# Minibinder substitutions against an antirepressor domain protein

The target is an antirepressor protein C-terminal domain-containing protein from Gammaproteobacteria.

Target sequence: MGDSIPITLQSRETIPIDGSLVAQALGMDSATFRRLLDQGRIKTLCERGTDEDEGMFRISFYHNAARVRLIVDQQGVSRQPMEIRPNNA

Starting binder sequence: SPLRFMIEESIAGFASPGTVAITPVRRLSREEILEYLREFAKIVSEEYRSLVEELIREGEEYFEELRRQ

Modelled complex:
């Protein structure tokens, strides 16, 4: 809320995700996560919920074999813990 | 149902130093979702490729069933 951009413009179609939590779950520091995401080396999927999941979004981040998946509302609030699939078993 | 979450084309970036902004920009038709999954399967690791390919097959069968009515 410290930005000059009106909150209604930012929040209507954008889903905010805590990048430090995703980076930690992927096993990297936040600077590395930012760099890899900016370079397109971390792939993302955005899925909109239907039926009983309407209003929710499932956001997935992939790097190598690792996947972090969140189910959040439009404000980025999660109803359940992050699902983490590490690179190796 | 395996299709309770529908893929949308989106942009990912940072809104501030610690916040990733995911912006859905276009809803995809069911056929476009399958195409998106096929392209995604090419860029994920081998471990996840078979799961993605299985989801594609299931989606194809589902869409074909809808067409036959």
């Amino acid at each position: 809320m410290g930005d000059s951009i009106p909150i209604t413009l930012q929040s209507r179609e954008t889903i905010p995700i805590d990048g430090s939590l995703v980076a930690q779950a992927l096993g990297m520091d936040s600077a590395t996560f930012r760099r890899l995401l900016d370079q397109g080396r971390i792939k993302t999927l955005c899925e909109r919920g239907t039926d009983e999941d309407e209003g929710m979004f499932r956001i997935s981040f992939y790097h190598n074999a690792a996947r972090v998946r969140l189910i959040v509302d439009q404000q980025g609030v999660s109803r359940q813990p992050m699902e983490i699939r590490p690179n190796n078993a | 149902s395996p299709l309770r979450f529908m893929i949308e084309e989106s942009i990912a970036g940072f809104a501030s130093p610690g916040t990733v902004a995911i912006t859905p920009v276009r809803r995809l038709s069911r056929e476009e979702i399958l195409e998106y999954l096929r392209e995604f399967a090419k860029i994920v690791s081998e471990e996840y490729r078979s799961l993605v390919e299985e989801l594609i097959r299931e989606g194809e069968e589902y869409f074909e069933e809808l067409r036959r009515q």

All structures and binding outcomes here are computed predictions, not measurements.

## Step 1: p.Phe5Met

Is binding to the target preserved in the p.Phe5Met variant?

Result: No, predicted binding is greatly reduced. Phe5, in the binder's first strand, lies against target Glu47, Gly49, Asp53, Phe57, Arg58 and Ile71. The variant cannot be placed reliably, but flexible methionine probably covers this broad patch less well than a flat ring. The starting design remains the parent sequence.

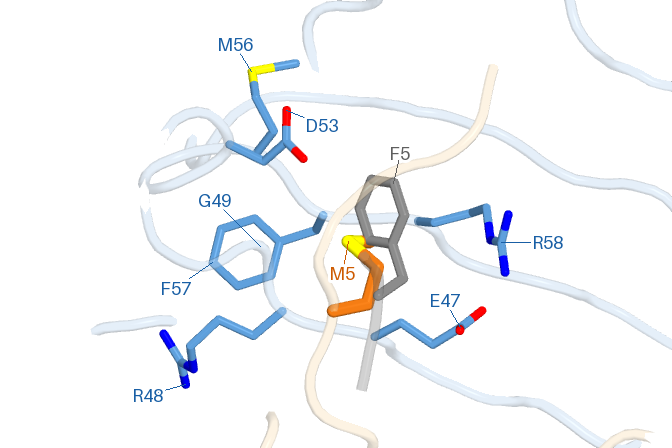
Binder p.Phe5Met, with the old side chain gray, the new one orange, and target residues including Glu47, Phe57 and Arg58 blue. Here and below, any dashes link polar atoms that lie close in one sampled model; only those that persist from model to model count as bonds in the text.

## Step 2: p.Glu8Asn

Does the p.Glu8Asn variant represent an improvement in binding?

Result: No, a predicted regression. Binder loop residue Glu8 makes a backbone hydrogen bond with target Cys46 and rests against target Arg48, forming a salt bridge. Asparagine is shorter and neutral, so lost reach or charge could be responsible, though the variant's position is uncertain. Glu8 stays.

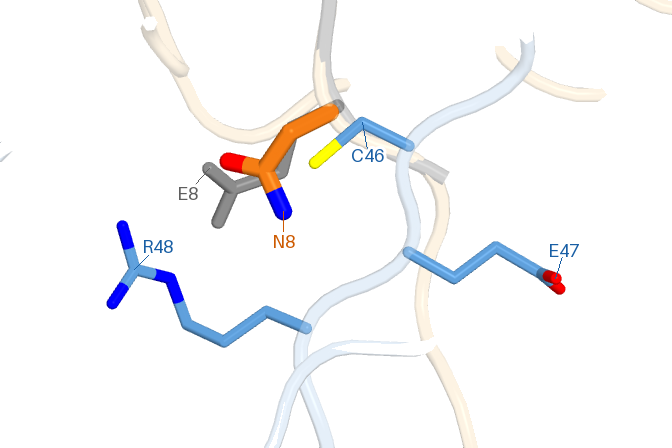
Binder p.Glu8Asn with target Cys46, Glu47 and Arg48.

## Step 3: p.Tyr36Thr

Does p.Tyr36Thr weaken or strengthen binding to the target?

Result: It weakens predicted binding. Tyr36 extends from the binder's first helix onto target Leu45. No dependable complex emerges with threonine, which may be too short to cover that hydrophobic side chain. The parent sequence keeps Tyr36.

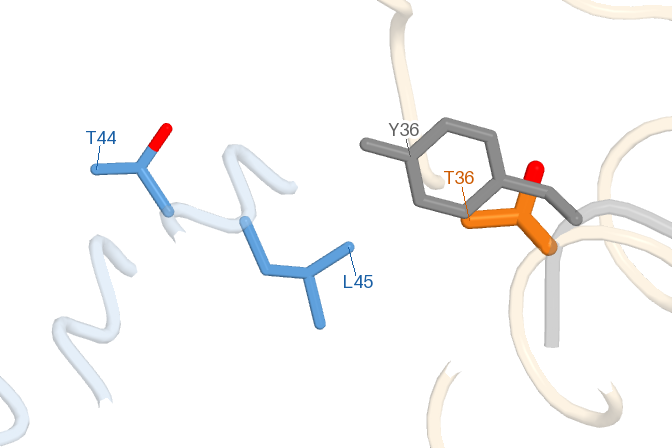
Binder p.Tyr36Thr with target Thr44 and Leu45.

## Step 4: p.Glu8Tyr and p.Ser45His

Is binding preserved in the variant carrying p.Glu8Tyr and p.Ser45His?

Result: Yes, predicted binding is essentially preserved. Binder Tyr8 loses the salt bridge but keeps the packing against target Arg48 and the backbone bond to Cys46. In another binder loop, Ser45 grazes target Asn64 and Ala65, while His45 grazes only Asn64. Set beside step 2, this suggests that covering Arg48 matters more than charge at position 8, although the second substitution clouds the comparison. Neither is kept.

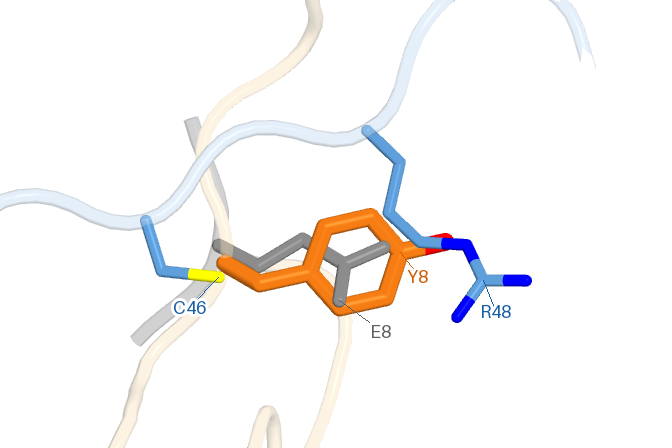
Binder p.Glu8Tyr with target Cys46 and Arg48.

## Step 5: p.Ile22His

Does p.Ile22His represent an improvement in binding?

Result: No, a large predicted regression. Ile22, in the binder's third strand, pairs its backbone with target Ile15 and sets its side chain against Cys46 and Ile59. A polar histidine ring likely suits this nonpolar spot poorly, though the variant's contacts cannot be established. Ile22 is retained.

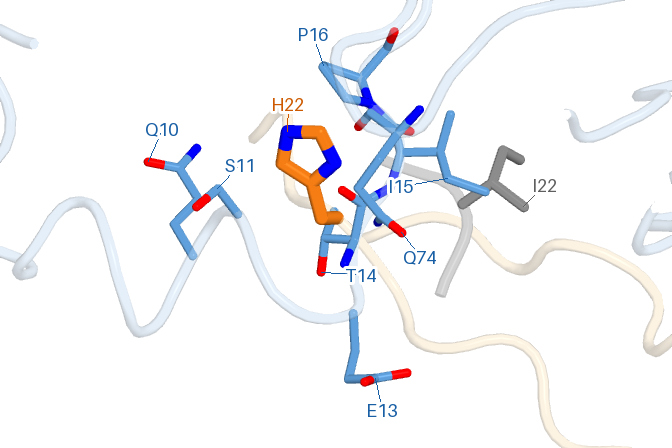
Binder p.Ile22His overlaid on the parent's pose, with target residues including Thr14, Ile15 and Pro16.

## Step 6: p.Gly18Asn

Does p.Gly18Asn weaken or strengthen binding?

Result: It is predicted to weaken it. Gly18, in the loop before the binder's third strand, shares a backbone hydrogen bond with target Gly19. The variant has no trustworthy placement; the loop may need glycine's flexibility or small size to approach so closely. Glycine stays.

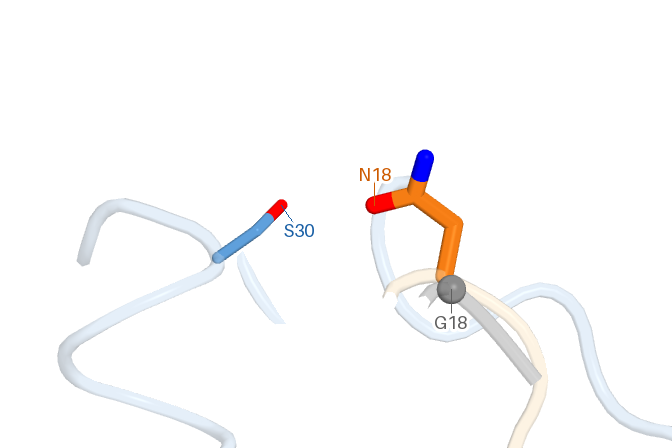
Binder p.Gly18Asn with target Ser30.

## Step 7: p.Val20Ile

Is binding preserved in the p.Val20Ile variant?

Result: No, computed binding falls sharply. Val20, in the binder's third strand, bonds to the backbone of target Ile17 and nestles among Phe33, Leu37 and Phe61. Isoleucine is similarly hydrophobic but one carbon larger, which hints at a tight pocket, although no reliable structure shows a clash. Val20 remains.

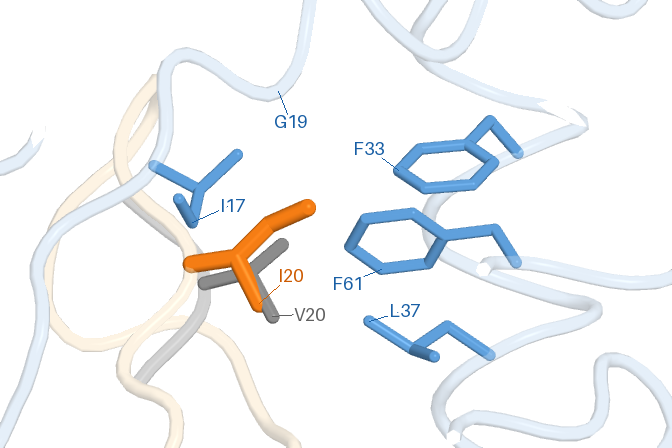
Binder p.Val20Ile with target Ile17, Phe33, Leu37 and Phe61.

## Step 8: p.Phe5Glu

Is the p.Phe5Glu variant an improvement in binding?

Result: No, a severe regression is predicted. The binder loses the ring that spans target Glu47, Phe57, Arg58 and their neighbours, and its placement becomes uncertain. As with methionine, lost packing is a likely cause, perhaps compounded by negative charge near target Glu47 and Asp53. The substitution is dropped.

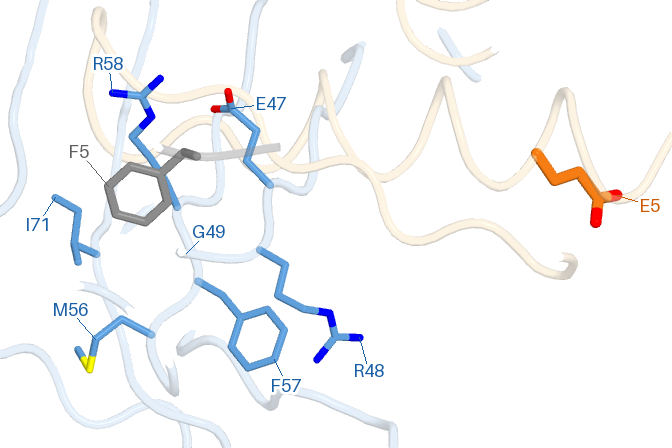
Binder p.Phe5Glu overlaid on the parent's pose, with target Glu47, Phe57, Arg58 and Ile71.

## Step 9: p.Phe40Leu

Does p.Phe40Leu weaken or strengthen binding?

Result: It greatly weakens predicted binding. Phe40, on the binder's first helix, sits against target Lys43, Leu45 and Tyr62. How the variant docks is unclear, but leucine is also nonpolar, so the ring's size and shape appear to matter. The parent sequence is unchanged.

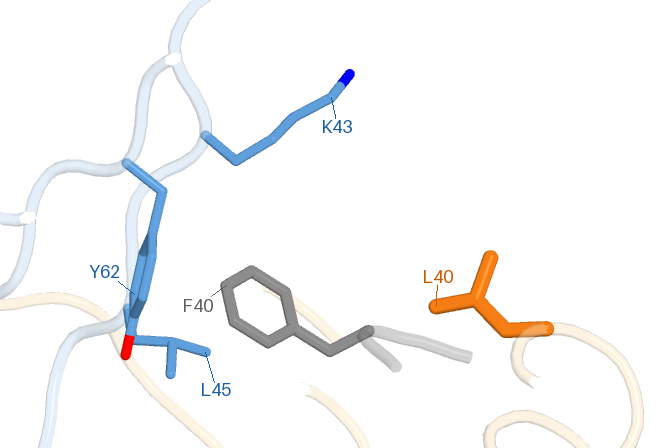
Binder p.Phe40Leu overlaid on the parent's pose, with target Lys43, Leu45 and Tyr62.

## Step 10: p.Gly59Tyr

Is binding preserved in the p.Gly59Tyr variant?

Result: Preserved and greatly improved, as modelled. Gly59, in the binder's second helix, has no lasting contact with the target, whereas Tyr59 hydrogen-bonds to target Glu47. Binder Ser10 also gains contact with target Cys46. Tyrosine's length plausibly brings a hydrogen-bond donor within reach of the glutamate, and replacing glycine may also steady the helix. This variant becomes the parent sequence.

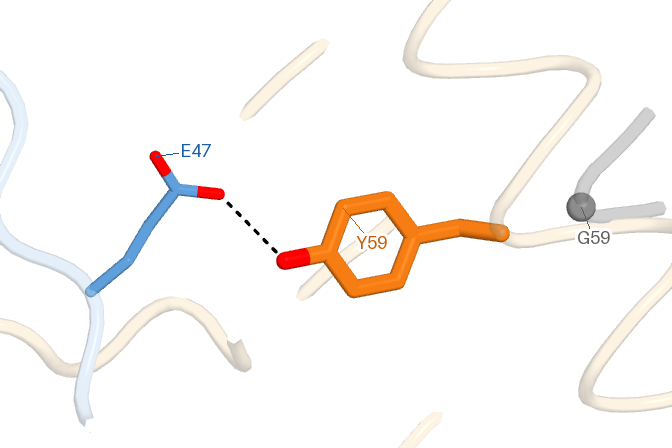
Binder p.Gly59Tyr with target Glu47.

## Step 11: p.Val25Asp

Does p.Val25Asp represent an improvement in binding?

Result: No, a large computed regression. Neither residue at this position in the binder's third strand touches the target consistently. Yet the binder shifts, its Phe5 losing target Asp53 and Ile71 while its Leu3 picks them up. The effect seems indirect, perhaps because charged aspartate supports a strand less well than valine. Val25 stays.

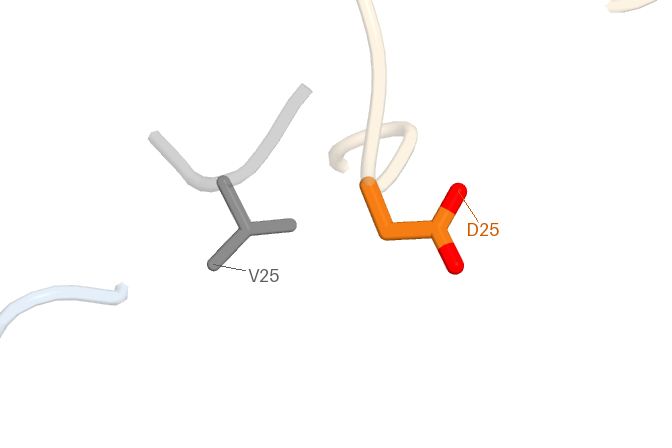
Binder p.Val25Asp, with the parent overlaid on the variant's pose and no target residue near enough to draw.

## Step 12: p.Ile7Tyr

Does p.Ile7Tyr weaken or strengthen binding?

Result: It weakens modelled binding. Ile7, in the binder's first strand, leans on target Glu47; tyrosine meets target Leu45 instead. Although some contacts appear elsewhere, binder Arg4 loses its packing and salt bridge with target Glu52. The bulky ring may unsettle how this segment lies. The substitution is not kept.

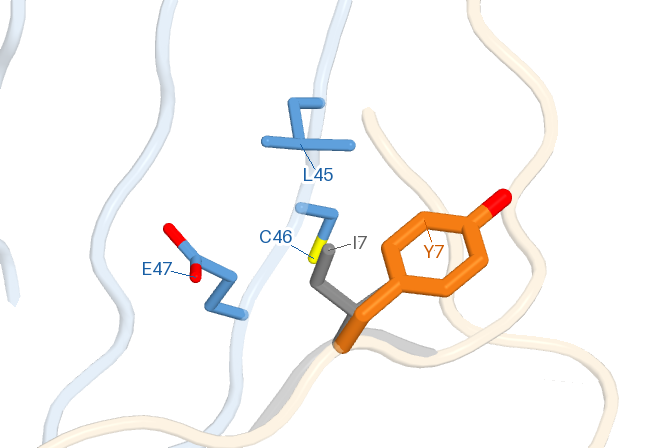
Binder p.Ile7Tyr with target Leu45, Cys46 and Glu47.

## Step 13: p.Ser16Glu

Is binding preserved in the p.Ser16Glu variant?

Result: No, it is predicted to be reduced. Ser16, in the binder's second strand, only brushes target Arg34. Glutamate makes no persistent contact, despite a charge that could complement arginine. So small a contact change does not explain the loss. Ser16 remains.

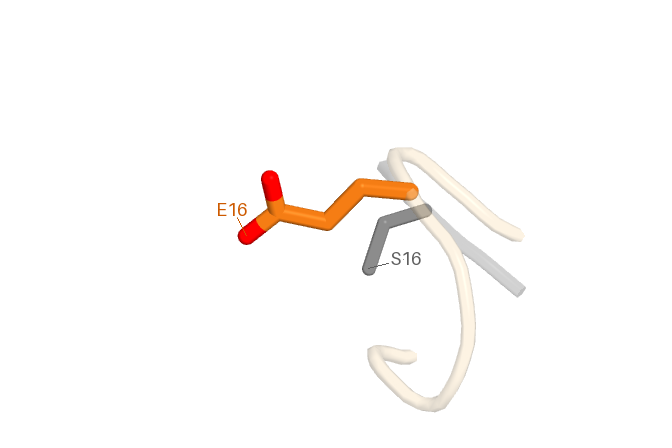
Binder p.Ser16Glu, with no target residue close enough to show.

## Step 14: p.Ile7Phe and p.Leu51Ser

Do p.Ile7Phe and p.Leu51Ser together represent an improvement in binding?

Result: No, a major predicted regression. Binder Phe7 keeps target Glu47 and adds Leu45, but binder Arg4 loses contacts with target Glu52 and Asp53, echoing the other aromatic variant at position 7. In the binder's second helix, Ser51 gives up leucine's faint contact with target Arg67 and might loosen the fold. The two effects cannot be separated, and neither substitution is kept.

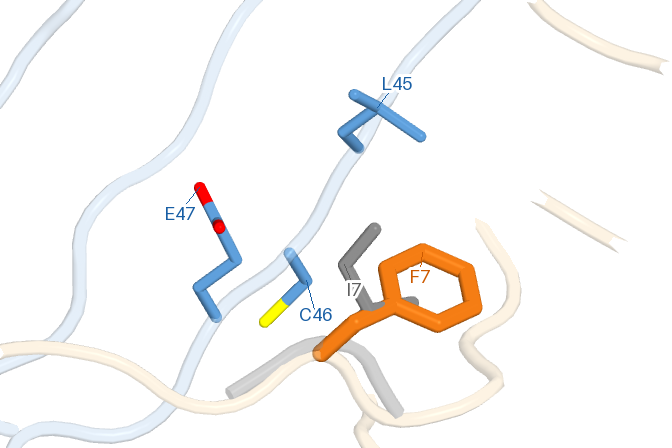
Binder p.Ile7Phe with target Leu45, Cys46 and Glu47.

## Step 15: p.Phe5Pro

Does p.Phe5Pro weaken or strengthen binding?

Result: It weakens predicted binding. Of the wide target patch under binder Phe5, proline retains only Glu47. Binder Leu3 gains contact with target Asp53 and Arg58, which may cushion the loss. The drop is smaller than with methionine or glutamate, though those had a different parent sequence. Phe5 stays.

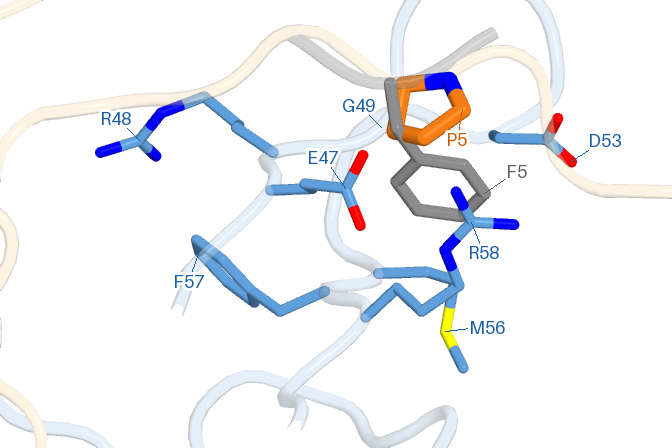
Binder p.Phe5Pro with target Glu47, Asp53, Phe57 and Arg58.

## Step 16: p.Ile7Leu and p.Pro24Leu

Is binding preserved in the variant carrying p.Ile7Leu and p.Pro24Leu?

Result: Preserved and improved, by prediction. Binder Leu7 keeps target Glu47 and adds Leu45. In the binder's third strand, Pro24 touches target Ile15 and Cys46; Leu24 holds both, reaches Glu13 and Phe57, and forms a backbone hydrogen bond with Glu13. Unlike proline, leucine has a backbone NH, which may help extend the strand pairing. Some contacts disappear, including the hydrogen bond from binder Thr23 to target Thr14. Neither substitution can be credited alone, and both enter the parent sequence.

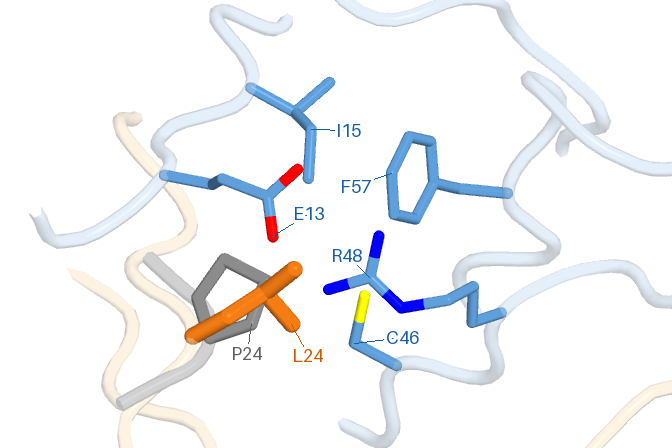
Binder p.Pro24Leu with target Glu13, Ile15, Cys46 and Phe57.

## Step 17: p.Tyr48Met

Does the p.Tyr48Met variant represent an improvement in binding?

Result: Yes, a predicted improvement. Tyr48, in the binder's second helix, lies along target Tyr62 through Ala66 and hydrogen-bonds to the Tyr62 backbone. Methionine forgoes that bond and fits against target Tyr62, Ala65, Ala66 and Arg67. Binder Tyr36 and Val44 also gain contact with target Leu45 and Tyr62, respectively, so the slimmer side chain may let the helices settle better. Met48 joins the parent sequence.

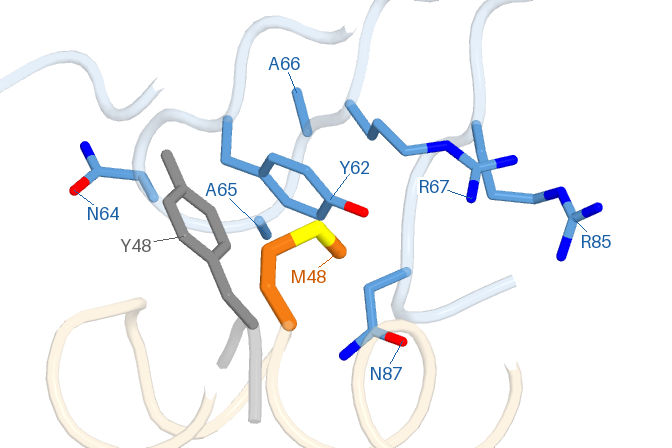
Binder p.Tyr48Met with target Tyr62, Ala65, Ala66 and Arg67.

## Step 18: p.Leu3Arg and p.Ile43Glu

Do p.Leu3Arg and p.Ile43Glu weaken or strengthen binding?

Result: Neither; predicted binding is steady. Binder loop residue Leu3 skims target Arg58, whereas Arg3 makes a backbone hydrogen bond with target Thr50. On the binder's first helix, Glu43 rests against target Lys43 as isoleucine does, without forming a salt bridge. The substitutions may each be neutral or may cancel out. Neither is carried forward.

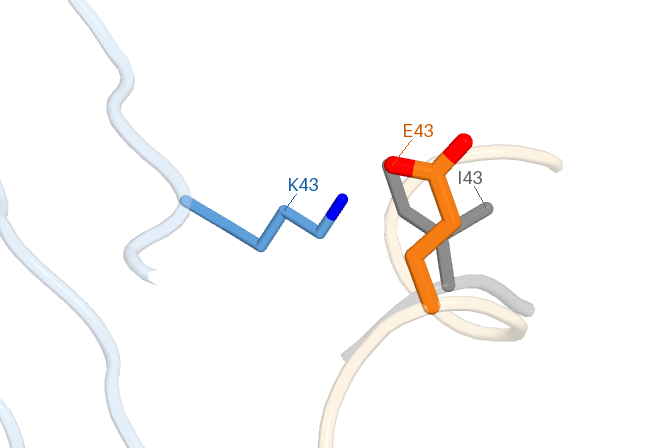
Binder p.Ile43Glu with target Lys43.

## Which design ranks highest?

The step 17 variant, carrying p.Ile7Leu, p.Pro24Leu, p.Tyr48Met and p.Gly59Tyr, is the best overall. It is predicted to bind far better than the starting design, and its interface is modelled with confidence.

Final binder sequence: SPLRFMLEESIAGFASPGTVAITLVRRLSREEILEYLREFAKIVSEEMRSLVEELIREYEEYFEELRRQ

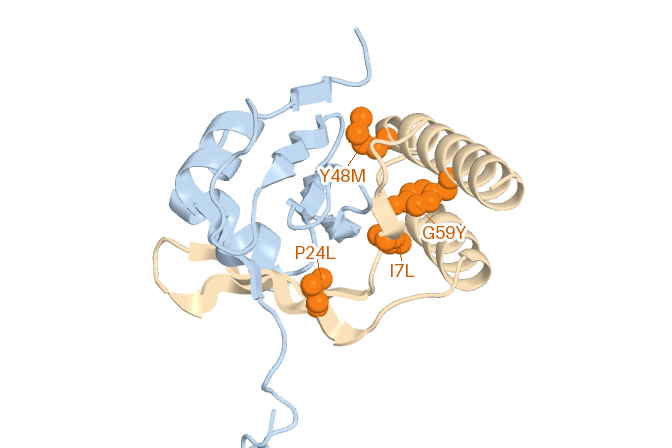
The final complex, with the target pale blue, the binder pale orange and side chains that differ from the start as orange spheres.

## What does this target want from a binder?

The predictions favor backbone pairing along two stretches: binder positions 4, 6 and 8 with target Thr50, Arg48 and Cys46, and binder positions 18, 20, 22 and 24 with target Gly19, Ile17, Ile15 and Glu13. Along these binder segments they favor a phenylalanine ring at 5, glycine at 18, compact valine at 20, hydrophobic isoleucine at 22, and leucines at 7 and 24, assessed only as a pair. Position 8 seems to need enough length to lie against target Arg48.

On the binder's helices, they favor aromatic residues at 36 and 40 over target Leu45, flexible methionine at 48 beside target Tyr62, and tyrosine at 59 reaching target Glu47.

They argue against replacing binder Phe5 or Gly18, shrinking 36 or 40, enlarging 20, and placing histidine at 22 or an aromatic ring at 7. Acidic residues at binder positions 16 and 25 also lower predicted binding, even though those positions make little or no contact with the target.